A nanobody against an RNA-binding S4 domain-containing protein

The starting design was a 117-residue nanobody set against the strands and loops of an RNA-binding S4 domain-containing protein from Gammaproteobacteria. All structures and binding effects described here were computed, not measured.

Target sequence: MAQNTNVTITGEYIELNKLLKFESLVDSGGHAKQVIADGLVFVNGEVATQTRKKIINGDVVEFNGEYLRIHAN

Starting design: QVQLQESGGGLVQPGGSLRLSCAASGSGLSIGLMGWYRQAPGKQRELVAAIDRGGNTNYADSVKGRFTISRDNAKNTVYLQMNSLKPEDTAVYYCTAFDRRTKDLYWGQGTQVTVSS

Folding the sequences together gives this model.
């Protein structure tokens, strides 16, 4: 089964590229930018190509079979 | 609830082709991302391909150029055309569907694909 991970953020949002790096799904900011630009990342079921897309409470991010569910404090 | 009905798996010789289908059903469906994952014995489950409602796709490197994902939005059905099959493609293939309304992820029960002489 795909892994579902709950991610807690303390602010209103986290940028997509930083989320991927924070969750160790990519090795670097450059790697994050590349996979996002290549259309390999999906937010709420749709492709996301904006490197610094703001990810907020309730968003679901998918990359390489990992589903991240975002919760704000 | 969303129910996923997979079909098309089976036994095929190396170099052969198979086409997998998976239809999503249920009331009030709003299906976003659909995809295929696979799990071979002793290996972790891996993404094979995914497609969103707009037709944006991605593929695992290991299947790029050989497999094609497509979908029929009116039928909430996703397809996987698998060409040039290799023994290392042998796995249980799982369909997935992301419900945009509830943000739930649904999985099929899986269909076996075996590539062997």
């Amino acid at each position: 089964m795909a892994q579902n991970t709950n991610v807690t953020i303390t602010g209103e949002y986290i940028e997509l590229n930083k989320l991927l790096k924070f969750e160790s799904l990519v090795d670097s900011g450059g790697h994050a930018k590349q996979v996002i630009a290549d259309g390999l990342v999906f937010v709420n079921g749709e492709v996301a190509t904006q490197t610094r897309k703001k990810i907020i409470n309730g968003d679901v991010v998918e990359f390489n079979g990992e589903y991240l569910r975002i919760h704000a404090n | 609830q969303v129910q996923l009905q997979e079909s098309g798996g089976g036994l095929v010789q190396p170099g052969g082709s198979l086409r997998l289908s998976c239809a999503a059903s249920g009331s009030g469906l709003s299906i976003g991302l659909m995809g295929w994952y696979r799990q071979a014995p002793g290996k972790q489950r891996e993404l094979v391909a995914a497609i969103d409602r707009g037709g944006n796709t991605n593929y695992a490197d290991s299947v790029k150029g050989r497999f094609t994902i497509s979908r029929d939005n009116a039928k909430n059905t996703v397809y996987l055309q698998m060409n040039s099959l290799k023994p290392e493609d042998t796995a249980v293939y799982y369909c997935t569907a992301f419900d945009r309304r509830t943000k739930d992820l649904y999985w099929g029960q899986g269909t076996q694909v075996t590539v062997s002489s």

Numbering is sequential along each chain and follows no antibody scheme. The binder's Leu33 in CDR1, with Asp52 and Asn58 in CDR2, gathered around target Phe42, while CDR3 lay across target Val60 and Tyr67. In the framework, Tyr37 hydrogen-bonded to target Glu62, and Arg45 and Trp107 met the target's N-terminus.

1. Binder Asp52, which touched target Phe42 and Glu46 and hydrogen-bonded to the Val47 backbone, was changed to Asn. With this change, the modelled complex seemed more loosely bound than the start. No reliable pose emerged, but the similar shapes of the two residues suggest that the charge mattered.

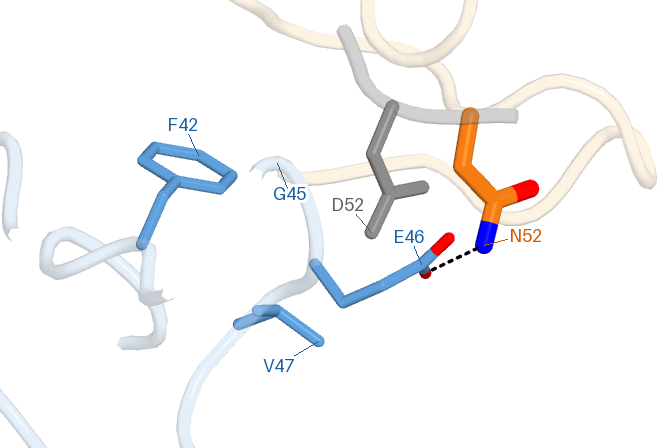
Asp52 to Asn near target Phe42, Glu46 and Val47, with the old side chain gray, the new orange and target residues blue. These views use one predicted model apiece and draw its polar contacts as dashes; some don't hold up in repeat predictions, and the text doesn't count them.

2. Binder Leu33 lay against target Phe42, Gly45 and Glu62 and shared a backbone hydrogen bond with Gly45. Changing Leu33 to Phe greatly decreased predicted affinity. The binder could not be placed with confidence, and the ring may have been too bulky.

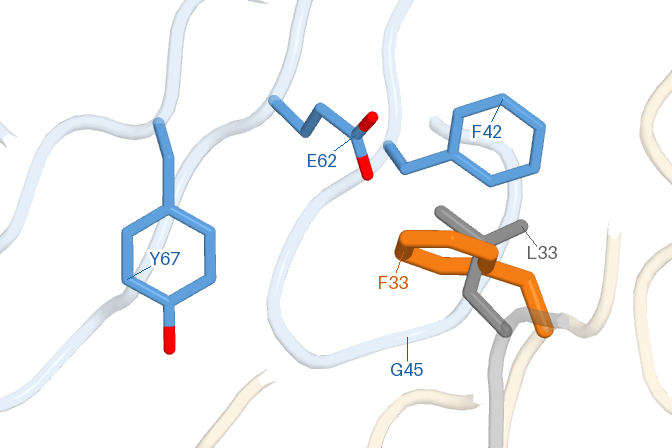
Leu33 to Phe near target Phe42, Gly45 and Glu62.

3. Asp52 to Tyr, beside target Glu46 and Val47, was paired with Leu105 to Tyr, where the leucine had rested on target Tyr67. Carrying both, the binder was predicted to bind far worse than the working design. Its placement was uncertain, and crowding by either ring is possible.

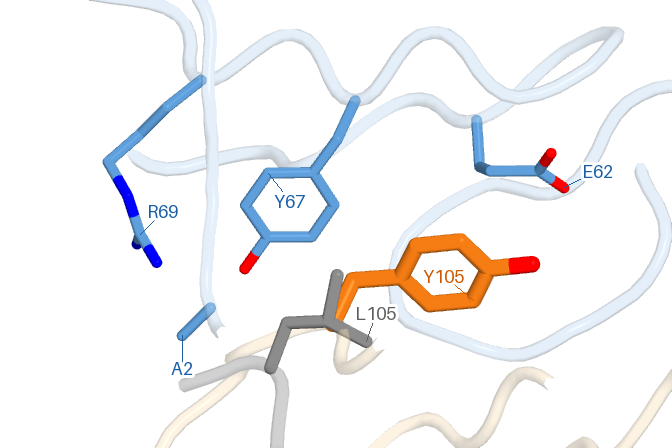
Leu105 to Tyr near target Glu62, Tyr67 and Arg69.

4. Leu33 to Ile reshaped the side chain lying on target Phe42 and Gly45. This variant was computed to be a weaker binder than the working design. It had no dependable pose, but branching next to the backbone may have spoiled the fit.

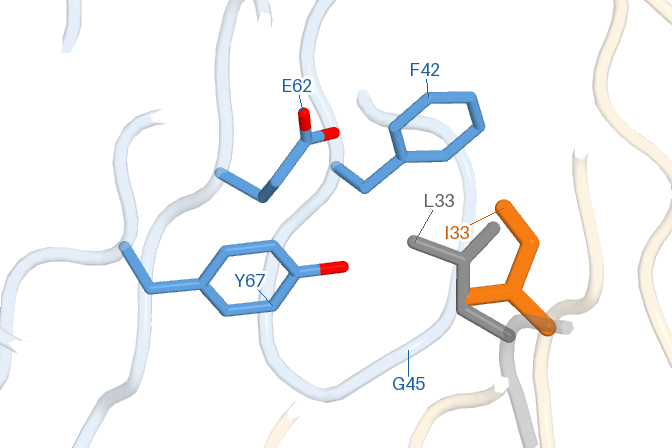
Leu33 to Ile near target Phe42, Gly45 and Glu62.

5. Phe98 to Ser came with Lys103 to Val. The ring had covered target Asn44, Gly45 and Val60, while the lysine touched Val60 and hydrogen-bonded to target Gly58 and Arg69. Should the binder carry both, its affinity was expected to fall steeply. The pose was unresolved, though both shorter side chains plausibly left Val60 less covered.

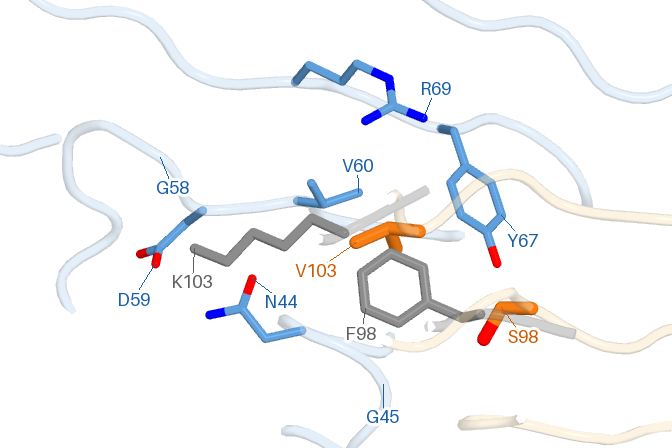
Phe98 to Ser and Lys103 to Val near target Asn44, Gly58 and Val60.

6. Asp52 to Arg reversed the charge beside target Glu46 and Val47. With it, the modelled complex seemed much more loosely bound. No trustworthy pose resulted, but arginine cannot accept a backbone hydrogen bond as aspartate can, which may have outweighed any attraction to Glu46.

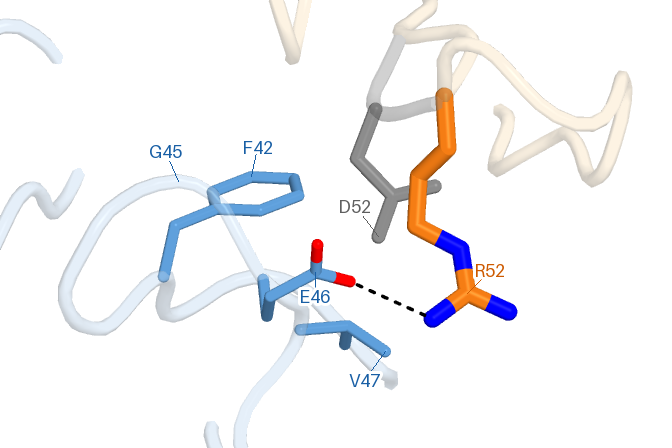
Asp52 to Arg near target Phe42, Glu46 and Val47.

7. Binder Asn58 touched target Leu40 and Phe42, and binder Phe98 covered target Asn44, Gly45 and Val60. Introducing Asn58 to Ser and Phe98 to Gly decreased predicted affinity. Serine gained a hydrogen bond to the target Gly39 backbone, but glycine made no lasting contact and binder Leu33 lost its backbone bond. The losses probably outweighed the gain.

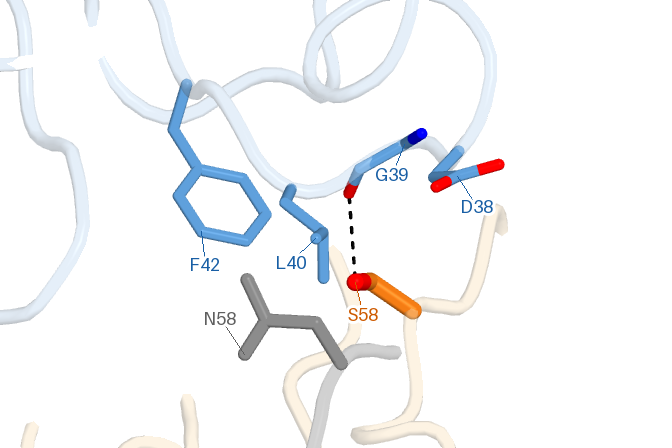
Asn58 to Ser near target Gly39, Leu40 and Phe42.

8. Asn58 to Thr altered the same contact with target Leu40 and Phe42. Carrying it, the binder was predicted to bind better than the working design, and the change was kept. Threonine hydrogen-bonded to the target Gly39 backbone while fitting against Gly39, Leu40 and Phe42, and binder Leu47 also reached Phe42. A hydroxyl beside a methyl group apparently suited this partly polar, partly oily patch.

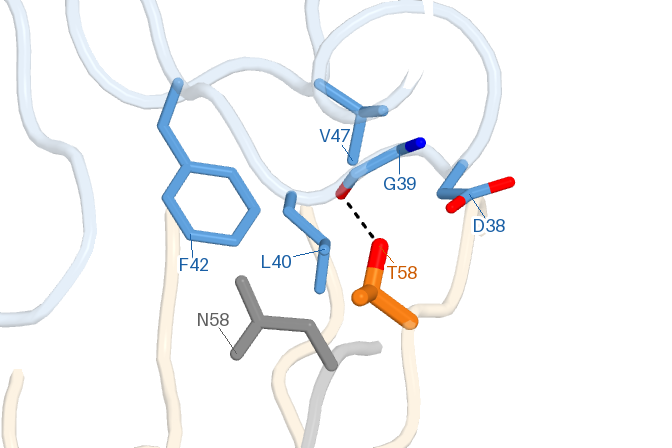
Asn58 to Thr near target Gly39, Leu40 and Phe42.

9. Thr58 to Ile removed the hydroxyl bonded to target Gly39, and Lys103 to Arg enlarged the residue on target Gly58 and Val60. The variant was modelled as a far weaker binder than the working design. Arginine added a salt bridge to target Asp59, but binder positions 33, 52 and 58 lost their hydrogen bonds to the target backbone, suggesting poorer seating.

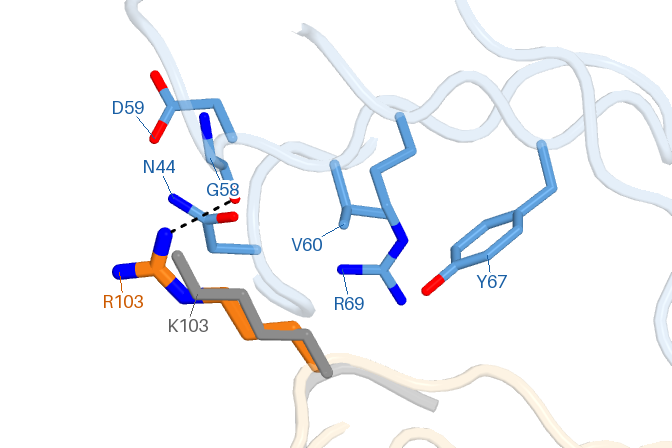
Lys103 to Arg near target Gly58, Asp59 and Val60.

10. Binder Gly32 only grazed target Gly45. Should the binder carry Gly32 to Gln, its affinity was expected to fall sharply. Glutamine lay against target Gly45 and Glu46, but the backbone bond of neighbouring Leu33 disappeared. Glycine may allow a loop shape that larger residues disfavor.

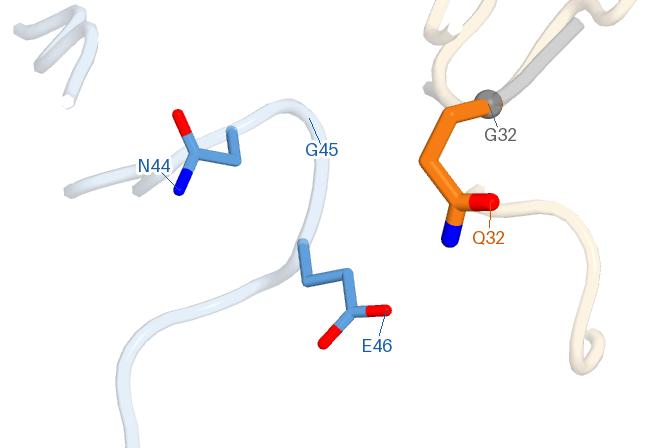
Gly32 to Gln near target Asn44, Gly45 and Glu46.

11. Gly54 to Lys, at a position without steady contact, accompanied Leu105 to Asp, on target Tyr67. With both, the modelled complex seemed more tightly bound, and they joined the working design. Lys54 formed a salt bridge with target Glu46. Asp105 stayed on Tyr67 and paired with target Arg69, which lost its bridge to binder Asp104. Charge matching probably helped, though neither change was tested alone.

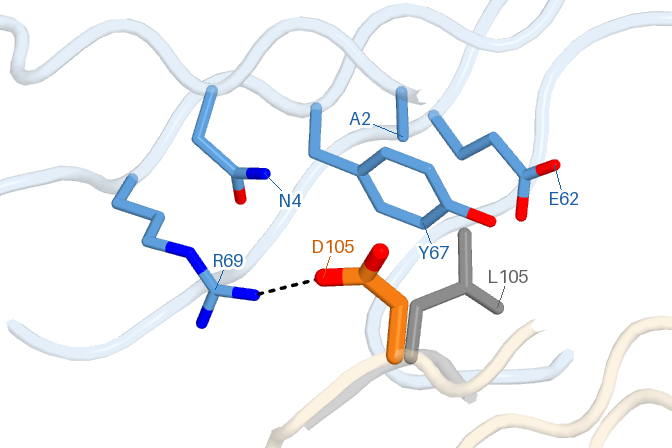
Leu105 to Asp near target Tyr67 and Arg69.

12. Binder Thr58 bonded to target Gly39, and binder Asp105 to target Arg69. Introducing Thr58 to Asn and Asp105 to Pro greatly decreased predicted affinity. Both interactions vanished, as did the hydrogen bonds of binder Leu33 and Asp52. Binder Asp104 regained Arg69, which apparently could not compensate.

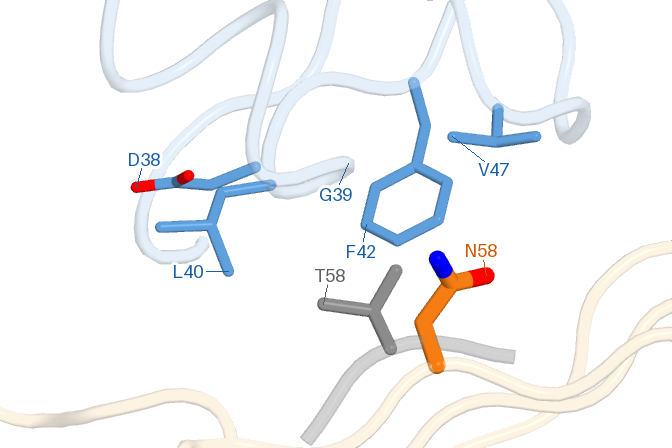
Thr58 to Asn near target Gly39, Leu40 and Phe42.

13. Gly32 to Thr, beside target Gly45, came with Asp105 to Tyr, replacing the acid on target Tyr67 and Arg69. Carrying these, the binder was predicted to bind far worse than the working design. Threonine hydrogen-bonded to Gly45 and tyrosine to target Glu62, but the salt bridge and some framework packing on target Met1 and Gly65 were lost. Either change could have been responsible.

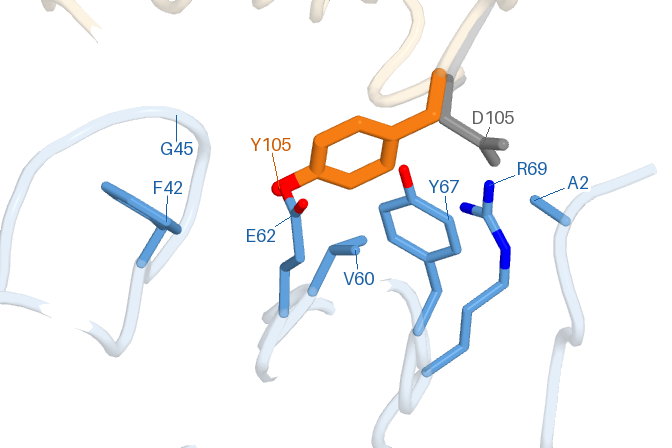
Asp105 to Tyr near target Val60, Glu62, Tyr67 and Arg69.

14. Arg100 to Leu and Asp104 to Glu replaced residues that only brushed target Asn44 and Arg69, respectively. This variant was computed to be a stronger binder and became the working design. Leu100 remained peripheral, while Glu104 joined Asp105 in pairing with target Arg69. Glutamate's longer reach is a plausible reason, although the changes were not separated.

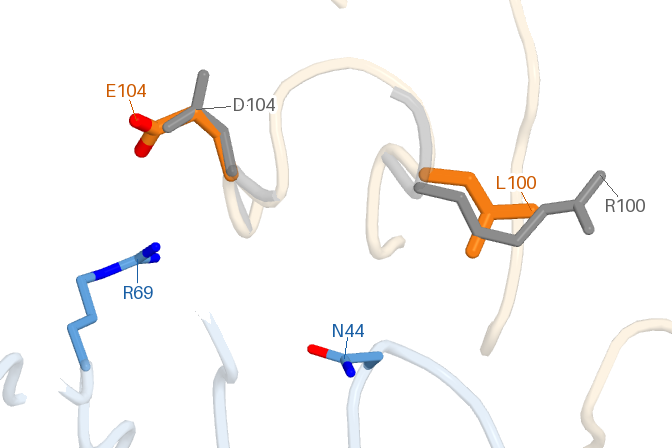
Arg100 to Leu and Asp104 to Glu near target Asn44 and Arg69.

15. Asp52 to Glu and Thr58 to Lys lengthened the residues bonded to target Val47 and Gly39. Should the binder carry both, a large fall in affinity was expected. Glutamate kept the Val47 bond, but the Gly39 bond was lost, along with binder Leu33's backbone bond and Lys54's salt bridge. The added length may have displaced CDR2.

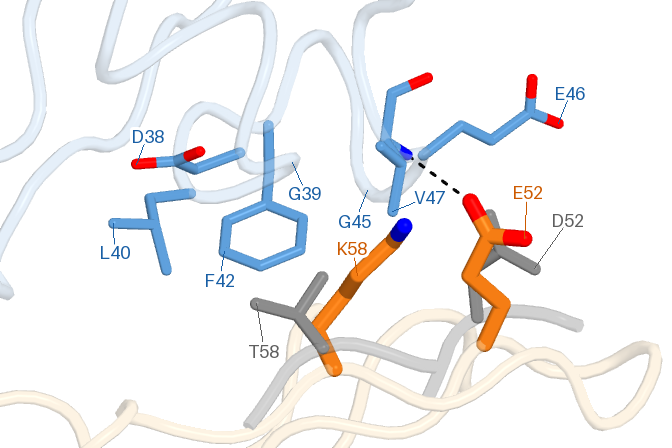
Asp52 to Glu and Thr58 to Lys near target Gly39, Glu46 and Val47.

16. Asp52 to Asn, at the contact with target Glu46 and Val47, was combined with Phe98 to Trp, over target Asn44, Gly45 and Val60. With both, the modelled complex seemed far more loosely bound. No credible pose was available to explain this. Asn52 had already been unfavorable alone, so tryptophan's share is unknown.

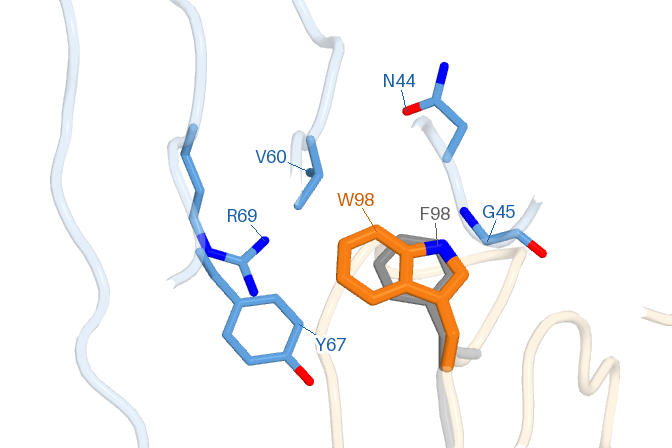
Phe98 to Trp, laid onto the earlier design's pose, near target Asn44, Gly45 and Val60.

The best design was variant 14, carrying Gly54 to Lys, Asn58 to Thr, Arg100 to Leu, Asp104 to Glu and Leu105 to Asp. It was predicted to bind far better than the start, with a confidently modelled interface.

Final design: QVQLQESGGGLVQPGGSLRLSCAASGSGLSIGLMGWYRQAPGKQRELVAAIDRKGNTTYADSVKGRFTISRDNAKNTVYLQMNSLKPEDTAVYYCTAFDLRTKEDYWGQGTQVTVSS

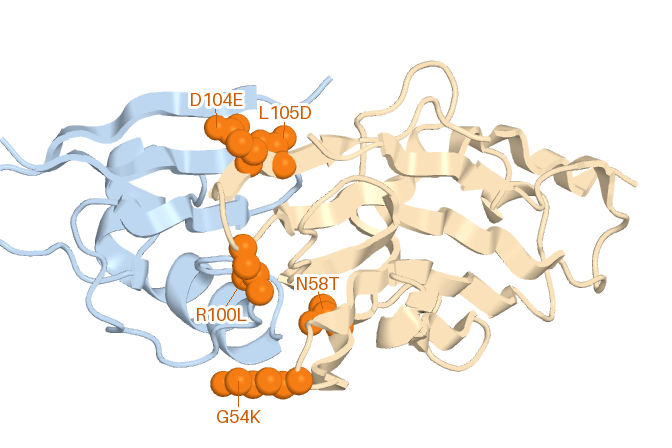
The final complex, with the target pale blue, the binder pale orange and side chains that differ from the start as orange spheres.

The predictions favor a close fit around target Phe42, secured by hydrogen bonds to the target backbone: binder Leu33 to Gly45, the short acid Asp52 to Val47, and the small hydroxyl-bearing Thr58 to Gly39. They also favor keeping binder Gly32. On the evidence of paired changes, they support Phe98 and Lys103 over target Val60, a positive residue at 54 facing target Glu46, and acids at 104 and 105 facing target Arg69. They disfavor ringed or beta-branched replacements for Leu33, neutral or longer residues at 52, and probably added bulk at 58. New contacts gained at the expense of those backbone hydrogen bonds consistently came with weaker predicted binding.